Shaping a minibinder against an archaeal CopG domain protein

A lone tryptophan, the only one in its chain, sat on a helix of the target, a ribbon-helix-helix CopG domain-containing protein from Archaea. An 87-residue minibinder was varied against this protein in successive trials, each made on the best design so far, called the current lead. All structures and changes in binding described here were predicted by computation, and none was observed in an experiment.

Target sequence: MITISARIDKEIAEEIERIVKKKGVDRSAVIRELLKIGIQEFKLREALELVRERRITVWKAAEIAGLSYREMLEKFREHNVPFPITEEELARELEEISSE

Starting binder sequence: MTPNERKAAWARRQRARLNRIAGRLARAYAAGSLPRPLWLRLALRHRAAYVRLEGFQRGIRDGRSTSSFSPRRHLRTLDDIERALDQ

The first trial changed tyrosine 29 to phenylalanine in the binder's first helix. The starting design could not be placed reliably on the target, so Tyr29 had no assignable contacts. Predicted affinity was essentially unchanged. Removing the hydroxyl left the placement uncertain, and the starting design remained the current lead.

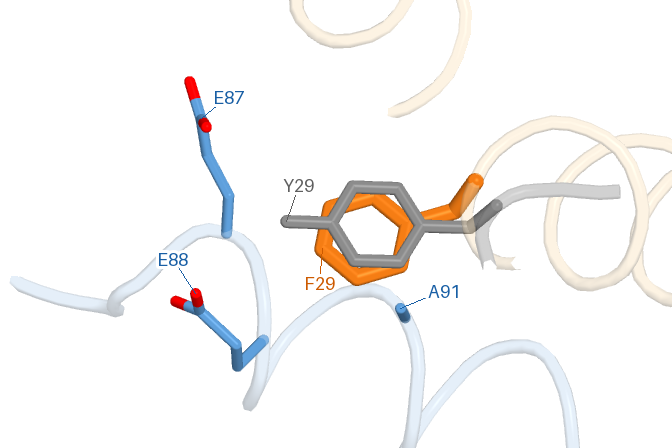
Binder tyrosine 29 (gray) to phenylalanine (orange), with target residues Glu87, Glu88 and Ala91 in blue. The close-ups each come from a single predicted structure, whose polar contacts are dashed; the text counts only contacts that most of the models share.

The second trial combined asparagine 19 to phenylalanine in the first helix with leucine 40 to histidine and arginine 58 to aspartate in the second. Again, the old residues had no dependable contacts. The variant was a far better predicted binder and became the current lead. Phe19 lay against the target's Ile97, while His40 hydrogen-bonded to the target backbone at Ile85 and rested on Glu87. Asp58 formed a salt bridge with the target's Arg70, despite the negative Glu71 nearby. Reversing that charge may have turned repulsion into attraction, but the gain could not be assigned to any one mutation.

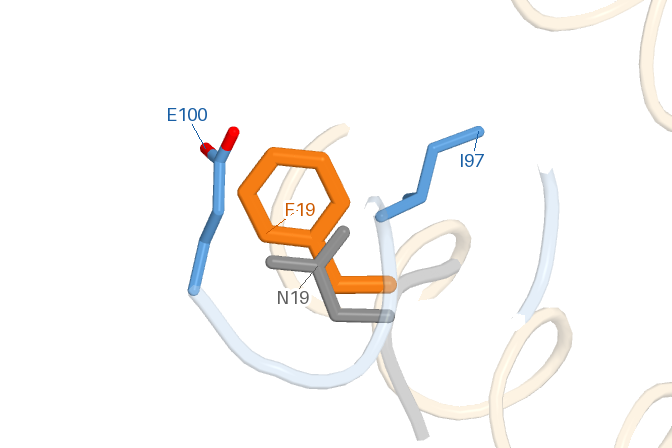
Binder asparagine 19 to phenylalanine, with target Ile97 and Glu100.

In the third trial, the mutation was arginine 36 to lysine. Arg36, in the binder's second helix, had leaned on the target's Glu87 and formed a salt bridge with it. The two designs were about level by the score, and arginine was kept. Lys36 still touched Glu87 but made no salt bridge, suggesting that this charge pair contributed little.

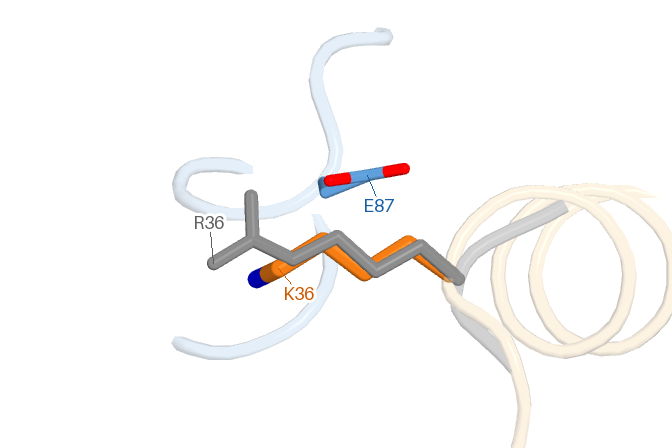
Binder arginine 36 to lysine, with target Glu87.

The fourth trial changed valine 51 to histidine, at a second-helix position that had nestled against the target's Tyr69 and Arg70. Predicted affinity was far lower, so valine stayed. The variant had no reliable placement, perhaps because a larger, polar ring could not fit where the compact hydrophobic side chain had been.

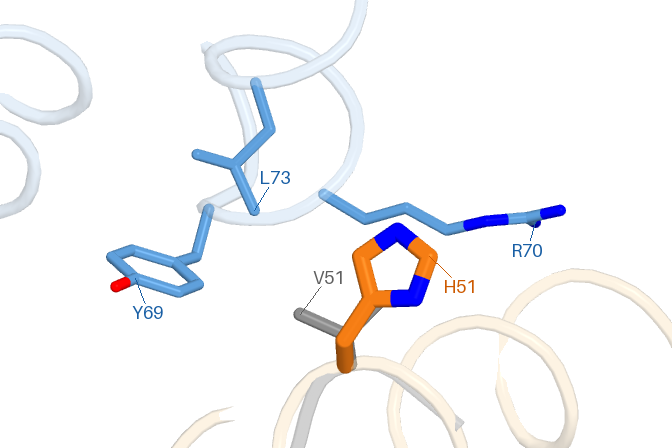
Binder valine 51 to histidine, with target Tyr69, Arg70 and Leu73.

The fifth trial returned histidine 40 to leucine. His40 had met the target through the Ile85 backbone hydrogen bond and contact with Glu87. This gave a poorer predicted binder, and histidine was retained. Leu40 only grazed the target's Glu87 and Leu90, and the binder's Arg47 traded a hydrogen bond to the target's Pro84 backbone for one to Tyr69. A leucine side chain cannot hydrogen-bond, so weaker anchoring to this target loop was a likely cause. The reversal also isolated His40 as a useful part of the earlier triple mutation.

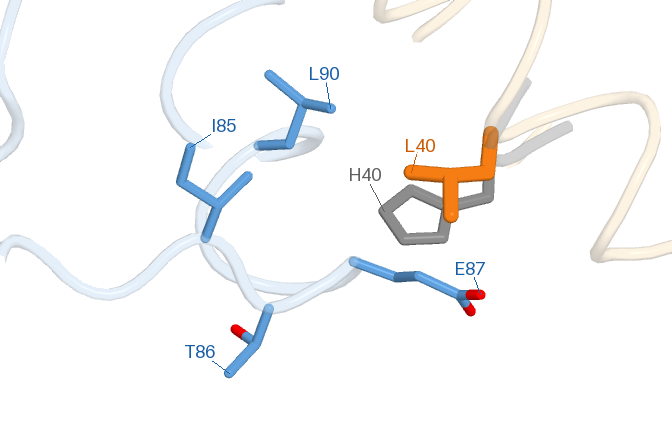
Binder histidine 40 to leucine, with target Ile85, Thr86, Glu87 and Leu90.

The sixth trial brought together phenylalanine 19 to tyrosine, tyrosine 50 to glycine and glutamate 54 to phenylalanine. Phe19 had touched the target's Ile97. On the binder's second helix, Tyr50 had covered target Trp59 and Tyr69, while Glu54 had lain against target Tyr69 and Arg70, hydrogen-bonding to Ser68 and the Arg70 backbone. The combination was far inferior by the score and was dropped. No trustworthy complex emerged. Glycine may have emptied a hydrophobic contact and loosened the helix, although the three effects could not be separated.

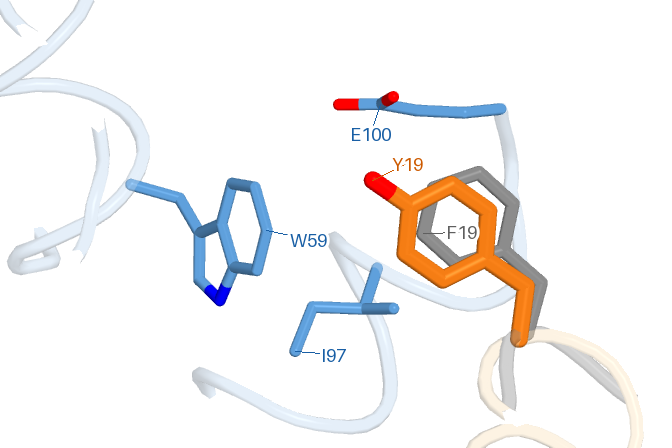
Binder phenylalanine 19 to tyrosine, overlaid on the earlier design's pose, with target Trp59, Ile97 and Glu100.

The seventh trial changed only tyrosine 50 to methionine, where the old ring had contacted the target's Trp59 and Tyr69. Predicted affinity was higher, and this variant became the current lead. Met50 kept both partners and also reached the target's Ile97. Nearby, the binder's Arg47 gained a hydrogen bond to target Tyr69 and a salt bridge with Glu93. A flexible hydrophobic chain probably fitted this surface more closely than a rigid ring, and may have let Arg47 settle as well.

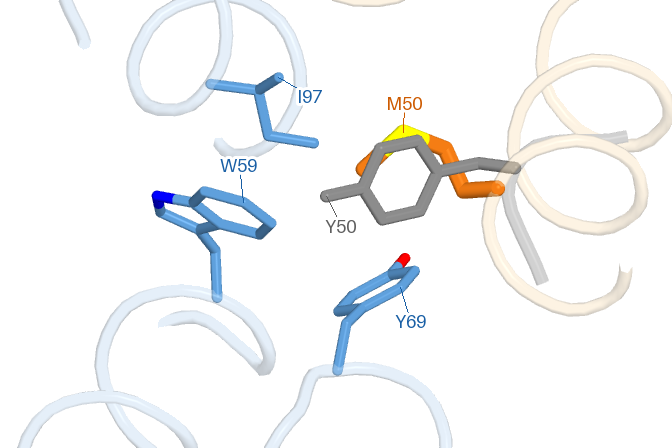
Binder tyrosine 50 to methionine, with target Trp59, Tyr69 and Ile97.

In the eighth trial came alanine 26 to leucine, in the binder's first helix. Ala26 had sat against the target's Leu94 and Glu95. The result was a far poorer predicted binder, and alanine stayed. The variant could not be positioned with confidence, plausibly because the two helices had approached too closely to admit much more than a methyl group.

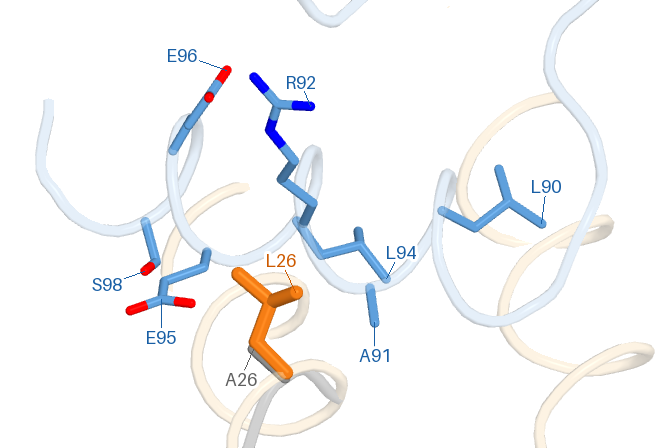
Binder alanine 26 to leucine, overlaid on the earlier design's pose, with target residues including Ala91, Leu94 and Glu95.

The ninth trial changed histidine 40 to tyrosine, replacing the ring that had bonded to the target's Ile85 backbone and rested on Glu87. The variant was inferior by the score and was set aside. Tyr40 preserved both interactions and added contact with target Leu90, but the binder's Ala43 lost its own contact with Leu90, and Arg47 lost its bond to the target's Pro84 backbone. The longer side chain seemed to gain a contact at its neighbors' expense.

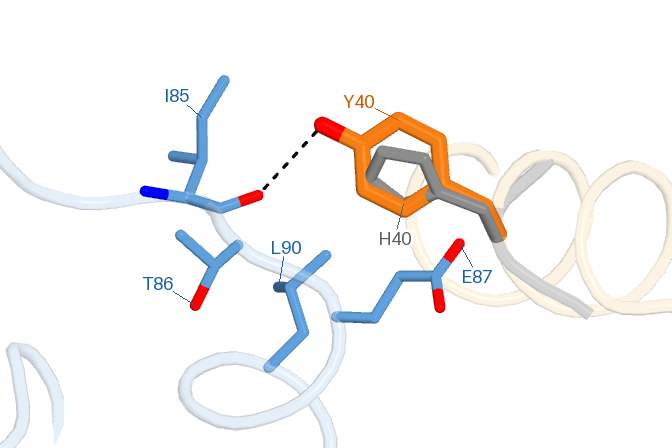
Binder histidine 40 to tyrosine, with target Ile85, Thr86, Glu87 and Leu90.

The tenth trial changed arginine 47 to tyrosine in the middle of the second helix. Arg47 had lain against the target's Tyr69 and Leu73, hydrogen-bonded to Tyr69 and the Pro84 backbone, and formed a salt bridge with Glu93. Predicted affinity was much lower, leaving the current lead in place. Tyr47 touched target Tyr69, Leu73 and Phe83 but made none of the polar links. The binder's Leu44 gained contact with target Ile85, while Met50 parted from target Tyr69. Hydrophobic contact apparently could not replace arginine's charge and multiple hydrogen-bond donors.

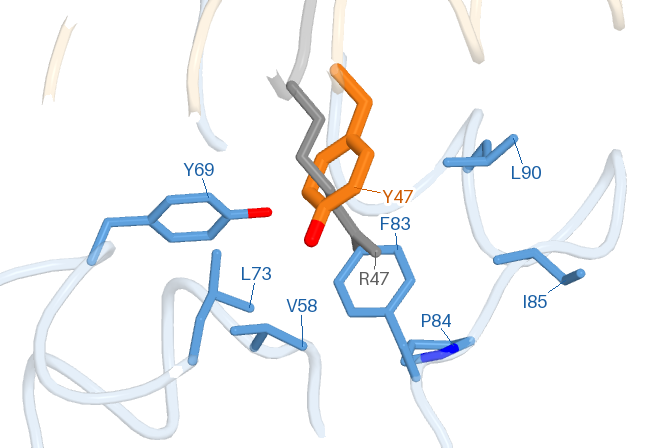
Binder arginine 47 to tyrosine, with target residues including Tyr69, Leu73, Phe83 and Pro84.

The eleventh trial repeated arginine 36 to lysine, now in the design carrying Met50, where Arg36 had touched the target's Glu87 without a salt bridge. The variant was a comparable predicted binder and was not carried forward. Lys36 made the same contact, so either long, positive side chain seemed adequate.

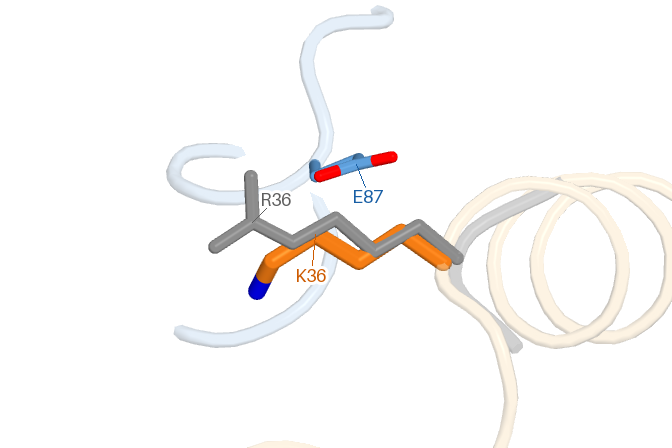
Binder arginine 36 to lysine, beside target Glu87.

The twelfth trial joined alanine 22 to aspartate, leucine 44 to glutamate and arginine 47 to glutamate. Ala22, on the first helix, had fitted against the target's Leu94, Ile97 and Ser98. On the second, Leu44 had touched target Leu90, and Arg47 had engaged target Tyr69, Leu73, Pro84 and Glu93. By the score this design was far inferior, and it was discarded. It had no dependable binding arrangement. Charges facing hydrophobic residues and repulsion from Glu93 were both plausible causes, but no single mutation could be blamed.

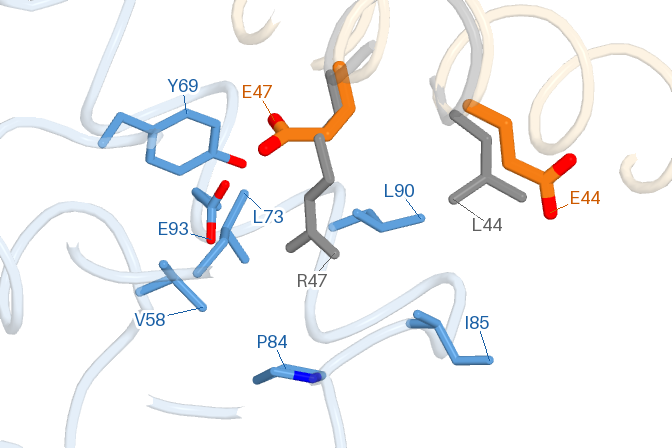
Binder arginine 47 to glutamate and leucine 44 to glutamate, overlaid on the earlier design's pose, with target residues including Tyr69, Pro84, Leu90 and Glu93.

The thirteenth trial changed arginine 47 to methionine. The arginine had contacted target Leu73 and made polar links to Tyr69, Pro84 and Glu93. Predicted affinity was lower, and arginine stayed. Met47 instead touched the target's Phe83 and Leu90. The binder's Leu44 picked up target Ile85, but Met50 and Val51 both lost contact with target Tyr69. As with tyrosine, losing the polar links probably disturbed the neighboring fit.

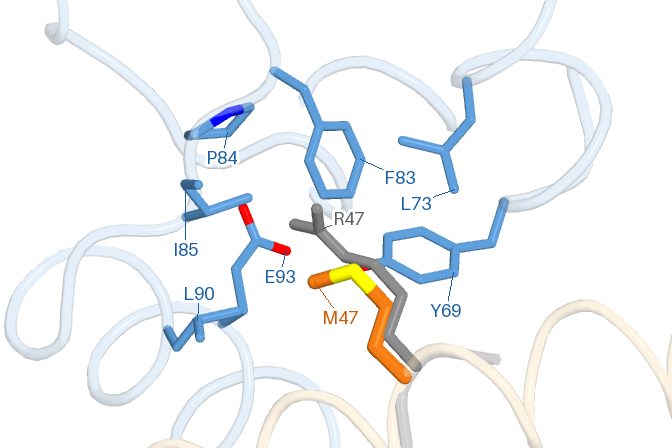
Binder arginine 47 to methionine, with target residues including Tyr69, Phe83, Leu90 and Glu93.

In the fourteenth trial, the mutation was glycine 55 to leucine, at a second-helix position that had only brushed the target's Arg70. A poorer predicted binder resulted, so glycine was kept. Leu55 made fuller contact with Arg70, and the binder's Arg64 no longer lay near that like charge. Both changes looked favorable, so the contacts did not explain the outcome.

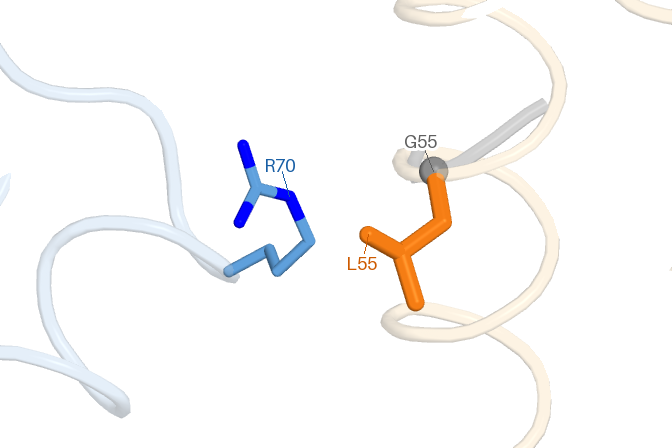
Binder glycine 55 to leucine, with target Arg70.

The fifteenth trial changed glutamate 54 to tyrosine. Glu54 had rested on the target's Tyr69 and Arg70, hydrogen-bonding to both their backbones and to Ser68. The variant was superior by the score and became the current lead. Tyr54 gave up those bonds and lay against target Trp59 and Tyr69. The binder's Asp58 gained a hydrogen bond to target Ser68, and its Arg61 a salt bridge with target Glu71, although its Asp62 also neared Glu71 and Arg47 left target Leu73. Aromatic contact and the new polar links presumably outweighed these costs.

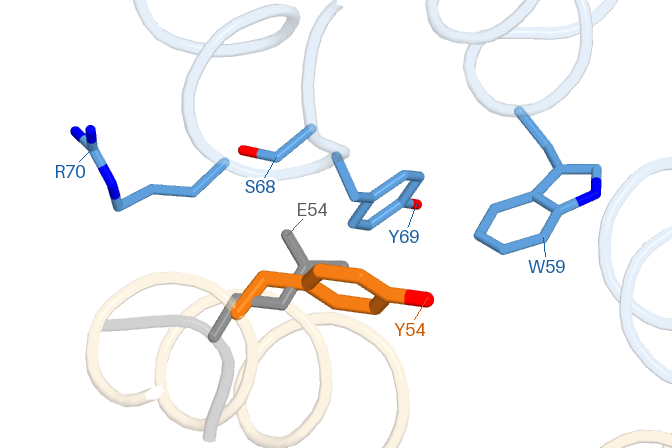
Binder glutamate 54 to tyrosine, with target Trp59, Ser68, Tyr69 and Arg70.

The sixteenth trial changed alanine 43 to glycine in the second helix, where the methyl group had pressed on the target's Leu90. Predicted affinity was far lower, and alanine was retained. Gly43 scarcely reached Leu90, and the binder's Val51 lost contact with target Arg70, although Tyr54 and Asp58 gained contacts with target Ser68 and Glu71, respectively. A small cavity and glycine's weak tendency to form helices may both have contributed.

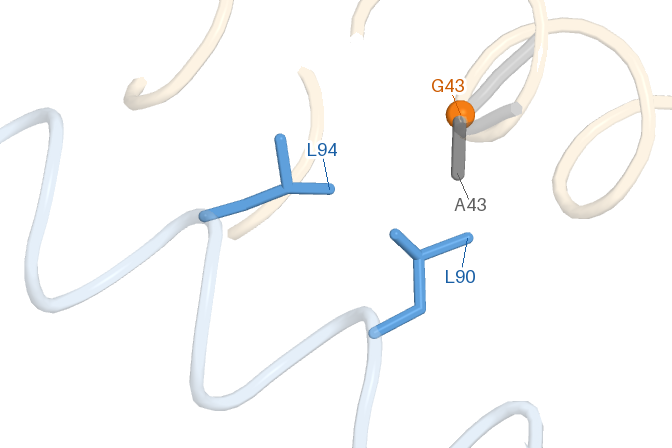
Binder alanine 43 to glycine, with target Leu90 and Leu94.

The best design overall came from the fifteenth trial. It carried Phe19, His40, Met50, Tyr54 and Asp58, had a confidently modelled interface, and was a far better predicted binder than the start.

Final binder sequence: MTPNERKAAWARRQRARLFRIAGRLARAYAAGSLPRPLWHRLALRHRAAMVRLYGFQDGIRDGRSTSSFSPRRHLRTLDDIERALDQ

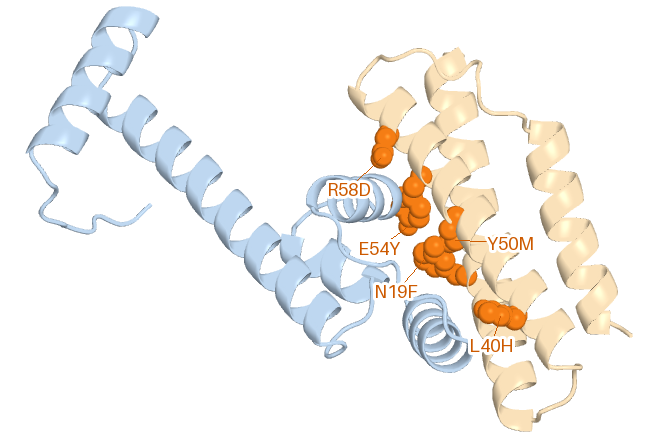
The whole final complex, with the target pale blue, the binder pale orange and the side chains that differ from the start as orange spheres.

The predictions favored a binder that covered two adjoining hydrophobic areas of the target. Around target Trp59, Tyr69 and Ile97, they favored flexible methionine at binder position 50, aromatic tyrosine at 54 and compact valine at 51, accompanied by Phe19, which was never tested alone. Along the target helix bearing Leu90 and Leu94, they favored alanine at binder positions 26 and 43, with Ala22, Leu25, Trp39, Leu44 and His46 adding to the modelled contact.

For polar anchoring, the predictions favored histidine at binder position 40, bonded to the target's Ile85 backbone, and arginine at 47, linking target Tyr69, Pro84 and Glu93. The binder's Asp58 and Arg61 complemented target Arg70 and Glu71, though their separate value was untested, and position 36 accepted arginine or lysine. The predictions disfavored leucine at binder positions 26 and 55, histidine at 51, glycine at 43, leucine or tyrosine at 40, loss of arginine at 47, and acidic residues placed together at 22, 44 and 47.